Engineer: The target is a LytTR family DNA-binding domain-containing protein from Alphaproteobacteria.

Target sequence: MSVLEVRDGAKRVFLPLAEVTFVEAAGNYVELHRAGEAVLHRAALADLEQELADVGFVRIHRSRLVRRDAIAQVESKSSGDFTVRLADGRELAGSRRYRRPLLKP

Starting minibinder: GVEDVRERLREAFLTEPESRAEDLFLDLEDSVEEANRDYFAGLMERYEAEGDQAGMVRAFRQYQESSRRLSEEFEELLEELRALRRAA

Predicted starting complex, target first:
Amino acid sequence: MSVLEVRDGAKRVFLPLAEVTFVEAAGNYVELHRAGEAVLHRAALADLEQELADVGFVRIHRSRLVRRDAIAQVESKSSGDFTVRLADGRELAGSRRYRRPLLKP
Amino acid sequence: GVEDVRERLREAFLTEPESRAEDLFLDLEDSVEEANRDYFAGLMERYEAEGDQAGMVRAFRQYQESSRRLSEEFEELLEELRALRRAA
């Protein structure tokens, strides 16, 4: 497996999932993030969560998935929320409601 | 926004058990964030219908800025509410 078909206007782009490190959602749209760029895609986050579970994506926020093997560090905040630091240095906020799914192997 | 839920949360942090107040905070935060996300998603749907890819990208960027600001505001509010509870 491991491409996701994405529409970019009139074009169809086949995005290798191994290149995607995290996903950010707004309604029926997601942004698929890879090496310094993001690709906009029409999808519901819940559907993607199910599809991407096989390749190791985990939910860290109501609007955010991250690929588990892209995580370098997880730090808890005093609020109970947490921060995920990716191998490329990017930091992503995670909410305390989703901390347990992240900690499961 | 945050101001829509501030008074409700103050009341809960002053009058209800800690775990119930903390759960209400999470629920109201989720509600405000969902409304914010839905607003920008609606803009994106209109731009998509118009074939305006640049508009879609701009709307998503505006959502990201708005979402970041909301997260900071809720984090600050939570700290304020916990401090209020400790002083009561």

All structures and binding outcomes here are computed predictions, not laboratory measurements.

The first step is Met44Tyr, in the binder's second helix. How does it fare?

Analyst: It is predicted to be very harmful. Met44 rests against the target's Tyr29 and Leu40, and with tyrosine the binder has no reliable placement. A rigid ring may not fit where flexible methionine does. The starting design remains the template, the best design so far.

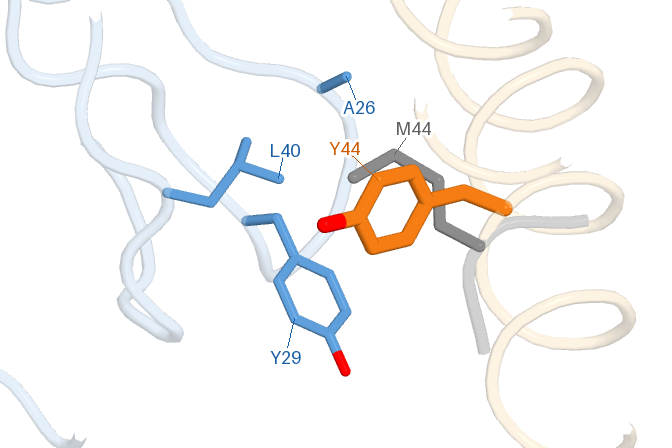
Met44Tyr, with the old side chain gray, the new one orange and the target's Ala26, Tyr29 and Leu40 blue. Dashes in these pictures mark polar contacts in a single prediction; some don't hold up in repeat predictions, and the text doesn't count them.

Engineer: What about Glu45Arg + Arg61Ala + Leu78Met?

Analyst: That set is predicted to be severely harmful, leaving the binding mode uncertain. In the template, Glu45 touches the target's Tyr29, Arg61 pairs with its Glu31, and Leu78 meets its Ser79. Alanine cannot keep that salt bridge, but the blame cannot be assigned to any one mutation.

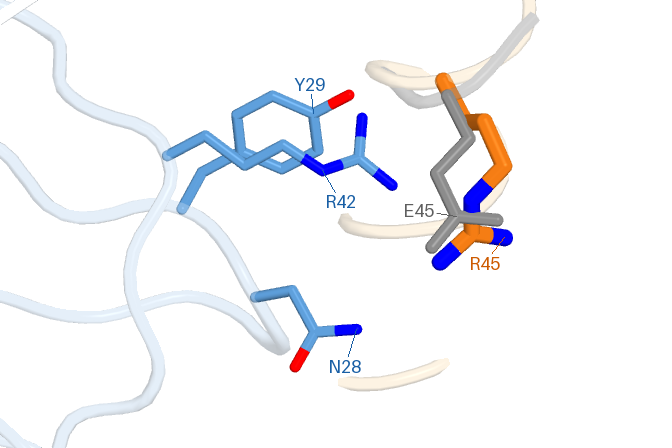
Glu45Arg beside the target's Asn28, Tyr29 and Arg42.

Engineer: How does Leu26Tyr + Asp30Asn + Tyr63Phe do?

Analyst: The prediction is strongly harmful, with no dependable complex. Leu26 lies against the target's Arg96, Asp30 forms salt bridges with its Arg62 and Arg97, and Tyr63 hydrogen-bonds to its Ala25 backbone. Asparagine drops the charge and phenylalanine the hydroxyl. Either loss could matter, as could the added bulk at 26.

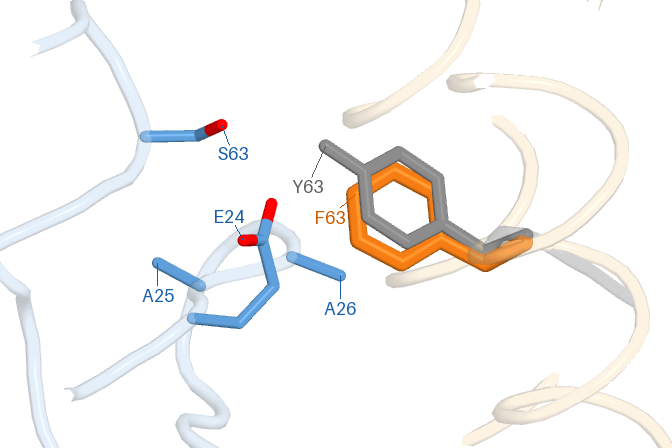
Tyr63Phe laid onto the template's pose, near the target's Glu24, Ala25, Ala26 and Ser63.

Engineer: And Asp30Glu + Glu33Arg + Val57Ala?

Analyst: This step is predicted to be very harmful too, and the docking becomes unreliable. Glu33 only grazes the target's His61 and Arg62, and Val57 has no regular partner. Lengthening the acid at 30 may disturb its salt bridges, or the new arginine may repel the target's Arg62.

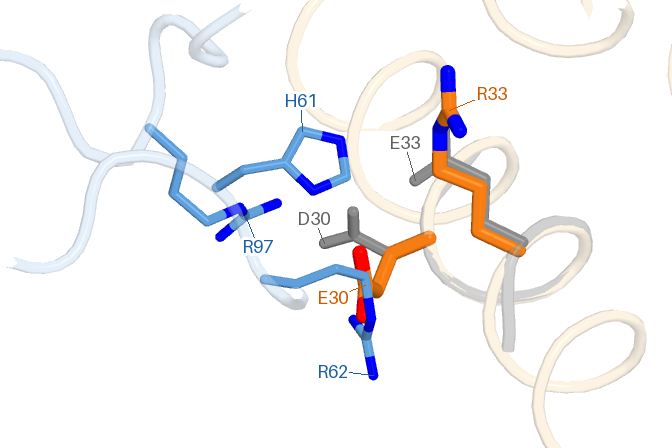
Asp30Glu + Glu33Arg laid onto the template's pose, with the target's His61, Arg62 and Arg97.

Engineer: What does Arg37Lys do?

Analyst: It is predicted to be harmless, with no gain, so the template stays. Arg37, in the second helix, leans on the target's Ala26, close to the like charge of its Arg62. Lysine touches the target's Ala26 and Gly27 and avoids that close approach, but is still long and positive. Some other contacts lapse, including the hydrogen bond from the binder's Tyr63.

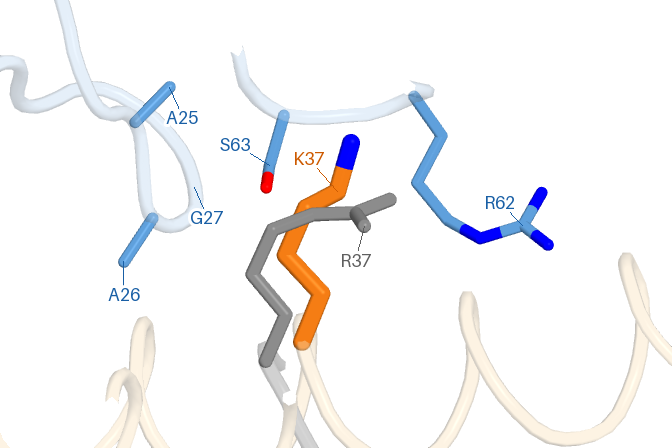
Arg37Lys among the target's Ala26, Gly27 and Arg62.

Engineer: What happens with Phe60Ser + Arg82Gln?

Analyst: The pair is predicted to be highly harmful, and no trustworthy pose emerges. From the third helix, Phe60 spreads over Glu24, Ala25, Ala26, Tyr29, Val30, Glu31 and Leu40 on the target's strands. Serine would probably leave that surface uncovered. However, Arg82 hydrogen-bonds to the target's backbone at Ser78 and Ser79, so its replacement may contribute.

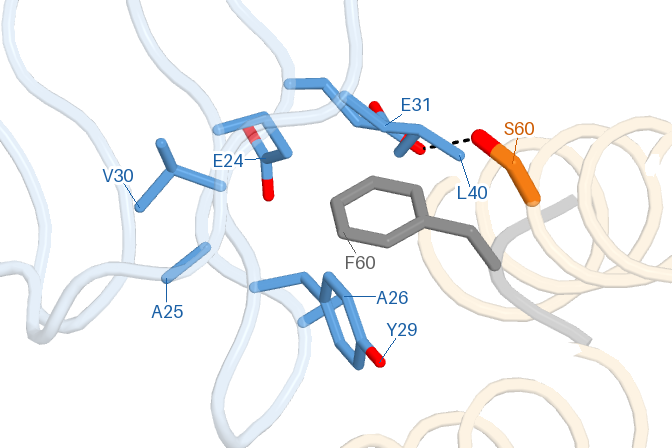
Phe60Ser facing the target's Ala25, Tyr29, Val30 and Leu40.

Engineer: How about Gln53Arg + Ser71Thr?

Analyst: This is predicted to be helpful, and both mutations enter the template. Gln53, in the third helix, hardly reaches the target. Arginine lies against the target's Asp8, forms a salt bridge with it and hydrogen-bonds to its Leu40 backbone. Ser71 has no steady contact, and threonine only brushes the target's Ala93. The arginine's reach and charge offer a plausible explanation, though neither mutation is tried alone.

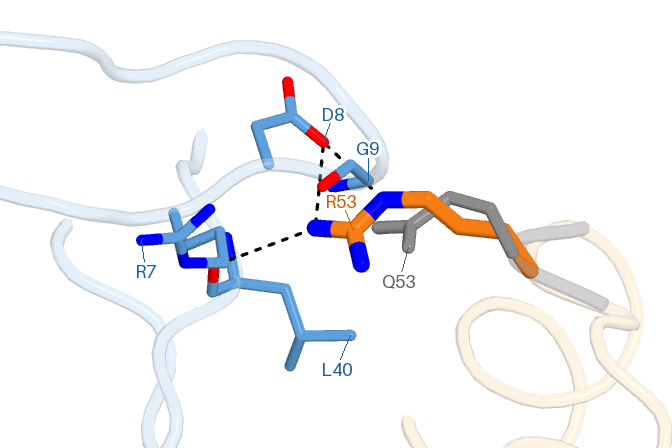
Gln53Arg near the target's Asp8, Gly9 and Leu40.

Engineer: On that template, what comes of Asp27Tyr + Asp30Phe + Phe60Met?

Analyst: A very harmful result is predicted, without a settled binding mode. Both aspartates pair with the target's Arg97, and Asp30 also with its Arg62. Neutral rings cannot make those salt bridges, and methionine lacks the broad, flat face of Phe60. Either patch could account for the drop.

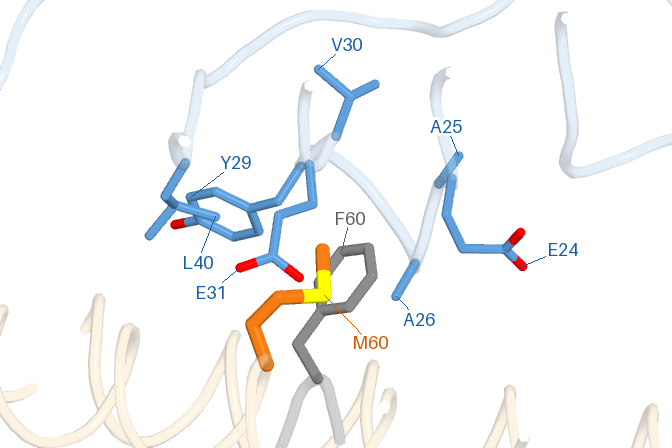
Phe60Met opposite the target's Ala25, Tyr29, Val30 and Leu40.

Engineer: And Val5Ile + Leu26Tyr + Ala41Arg?

Analyst: Together they are predicted to be severely harmful, and the binder cannot be placed with confidence. Val5, in the first helix, makes no lasting contact. Leu26 sits on the target's Arg96, while Ala41 skims its Ala26, Gly27 and Tyr29. Larger side chains may crowd either spot. Leu26Tyr has now appeared in two harmful sets, but never by itself.

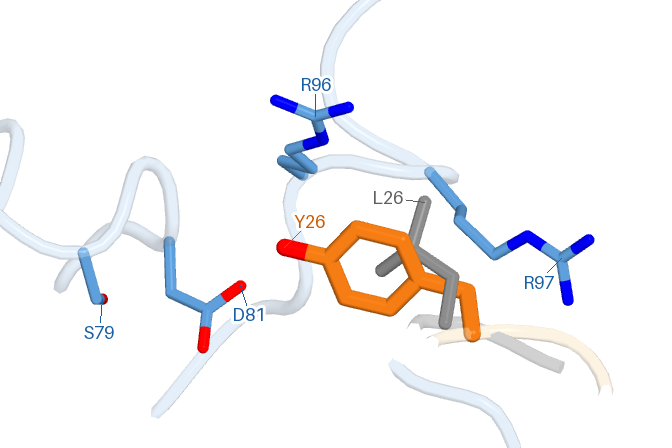
Leu26Tyr with the target's Ser79, Asp81, Arg96 and Arg97.

Engineer: What is the outcome for Glu34Ile + Phe60Tyr + Glu75Ile?

Analyst: It is predicted to be strongly harmful, again with an uncertain pose. Glu34 pairs with the target's Arg62 and Glu75 with its Lys77, and isoleucine offers those charges nothing. Tyrosine also adds a hydroxyl to a closely surrounded ring, which may be costly without a hydrogen-bond partner. These effects cannot be separated.

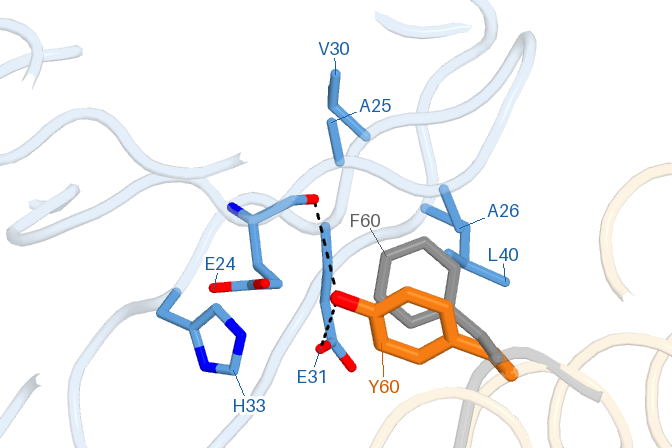
Phe60Tyr among the target's Glu24, Glu31, His33 and Leu40.

Engineer: How does Arg37Ser fare?

Analyst: It is predicted to be very helpful and joins the template. Where arginine presses on the target's Ala26 near its Arg62, serine only lightly meets those residues and Gly27. The binder's Tyr63 gains packing on the target's Ala25, and Gln64 a hydrogen bond to the target's Glu24, although the binder's Met44 and Phe60 lose some packing. Since lysine brings no gain, shedding length and positive charge probably lets the helices seat better.

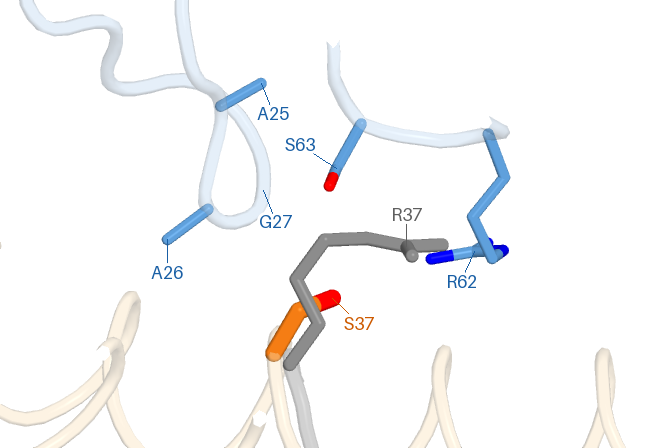
Arg37Ser beside the target's Ala25, Ala26, Gly27 and Arg62.

Engineer: What about Tyr63Asp?

Analyst: That mutation is predicted to be highly harmful. Tyr63 covers the target's Ala25 and Ala26 and bonds to the Ala25 backbone, whereas aspartate keeps only the Ala26 contact. The binder's neighbouring Gln64 takes up a bond to that backbone but loses those to the target's Glu24 and Glu31. A short acid seems ill suited to small nonpolar residues flanked by glutamates.

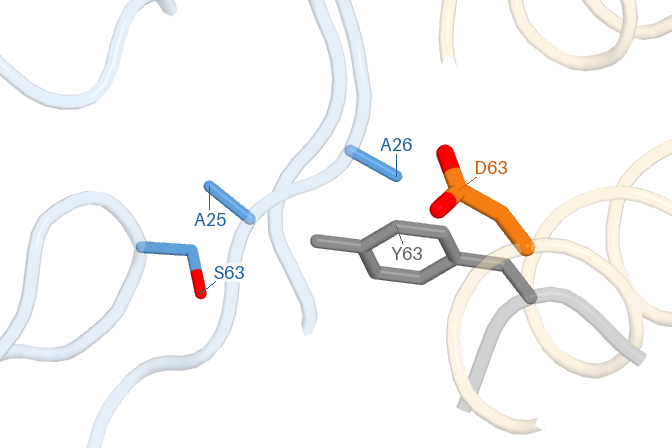
Tyr63Asp near the target's Ala25, Ala26 and Ser63.

Engineer: And Phe25Tyr?

Analyst: It is predicted to be harmless, leaving things about level, and the template is unchanged. Either ring, on the second helix, makes only glancing contact with the target's Arg96, so the hydroxyl appears to add nothing.

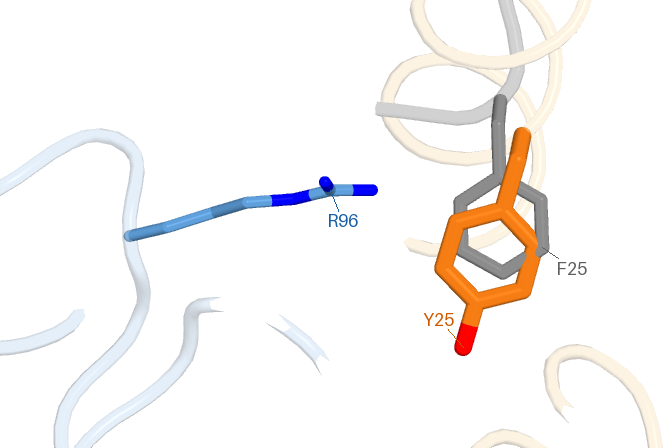
Phe25Tyr next to the target's Arg96.

Engineer: What does Phe25Tyr + Glu29Arg + Ala41Ser give?

Analyst: The combination is predicted to be helpful, and all three carry forward. Glu29 has no stable partner, but arginine forms a salt bridge with the target's Asp81. Ser41 turns alanine's faint contact into packing on the target's Gly27 and a hydrogen bond to its Asn28 backbone. Elsewhere, the binder's Asp23 gains a backbone hydrogen bond with the target's Arg97, while Asp30 loses its bridge to the target's Arg62. Tyr25 stays marginal and is neutral alone, so the gain probably comes from 29, 41 or both.

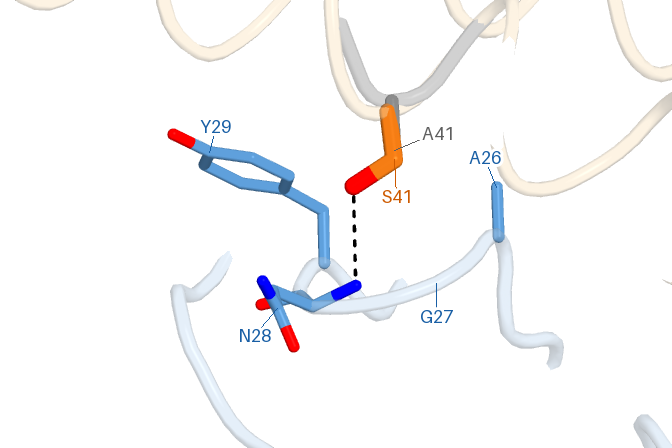
Ala41Ser alongside the target's Ala26, Gly27, Asn28 and Tyr29.

Engineer: How does Tyr25Glu + Arg61Ala compare?

Analyst: It is predicted to be harmless but no better, so it is not kept. Glu25 forms a salt bridge with the target's Arg96, which tyrosine scarcely reaches, while Ala61 gives up the bridge to the target's Glu31. The binder's Arg29 also ends up near the like charge of that Arg96. Gains and losses may cancel, and Arg61 looks dispensable in this setting.

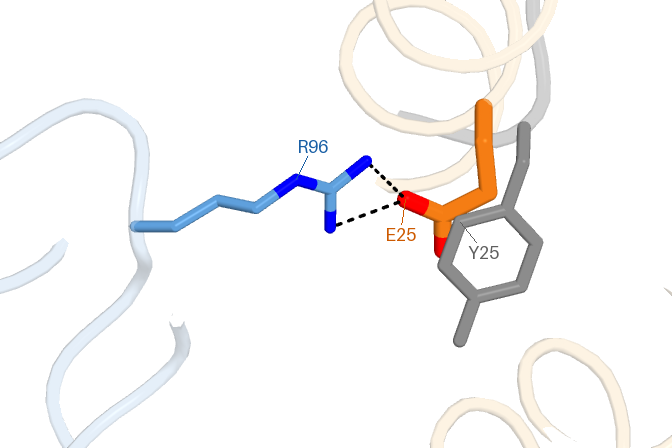
Tyr25Glu beside the target's Arg96.

Engineer: And Ser37Asn + Glu48Met?

Analyst: This step is predicted to be very harmful. In the current template, Ser37 hydrogen-bonds to the target's Gly27 backbone, while asparagine only skirts that area. Glu48 hydrogen-bonds to the target's Tyr29 and pairs with its Arg42. Methionine still rests on Tyr29 but makes neither polar link. The lost bonds at either position could explain the result.

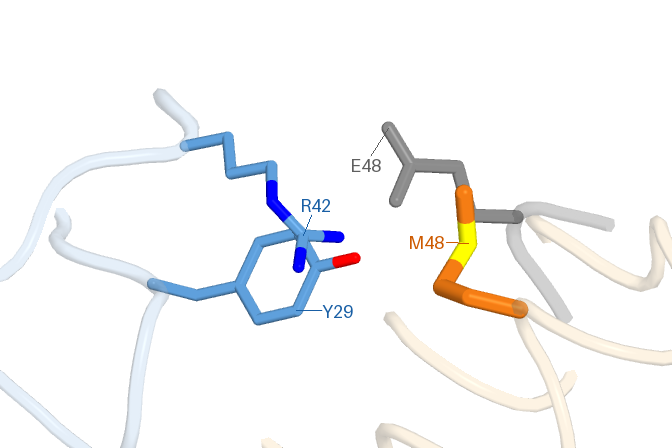
Glu48Met with the target's Tyr29 and Arg42.

Engineer: Which design comes out best overall?

Analyst: The template carrying Phe25Tyr + Glu29Arg + Arg37Ser + Ala41Ser + Gln53Arg + Ser71Thr. It is predicted to be far better than the start, with a confidently modelled interface.

Its sequence: GVEDVRERLREAFLTEPESRAEDLYLDLRDSVEEANSDYFSGLMERYEAEGDRAGMVRAFRQYQESSRRLTEEFEELLEELRALRRAA

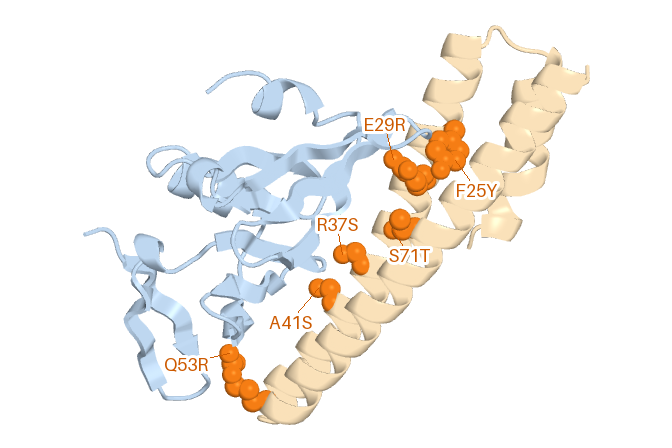
The whole final complex, with the target pale blue, the binder pale orange and side chains that differ from the start as orange spheres.

Engineer: So what does this target want from a binder?

Analyst: The predictions favor nonpolar and aromatic side chains over the target's strands. The binder's Met44, Met56, Phe60 and Tyr63 together cover the target's Ala25, Ala26, Tyr29 and Leu40. Beside the target's Gly27 and Asn28 loop, they favor small polar residues, with serine at binder position 37 and, less certainly, 41.

Around that center, they favor complementary charges. Acids at binder positions 22, 27 and 30 face the target's Arg96 and Arg97, those at 45 and 48 its Arg42, and the one at 75 its Lys77. Arginines at 29 and 53 reach the target's Asp81 and Asp8.

Single mutations argue against tyrosine at binder position 44, aspartate at 63 and a long positive side chain at 37. Replacing Phe60 or stripping the binder's paired acids also looks unfavorable, though that evidence comes only from combined mutations.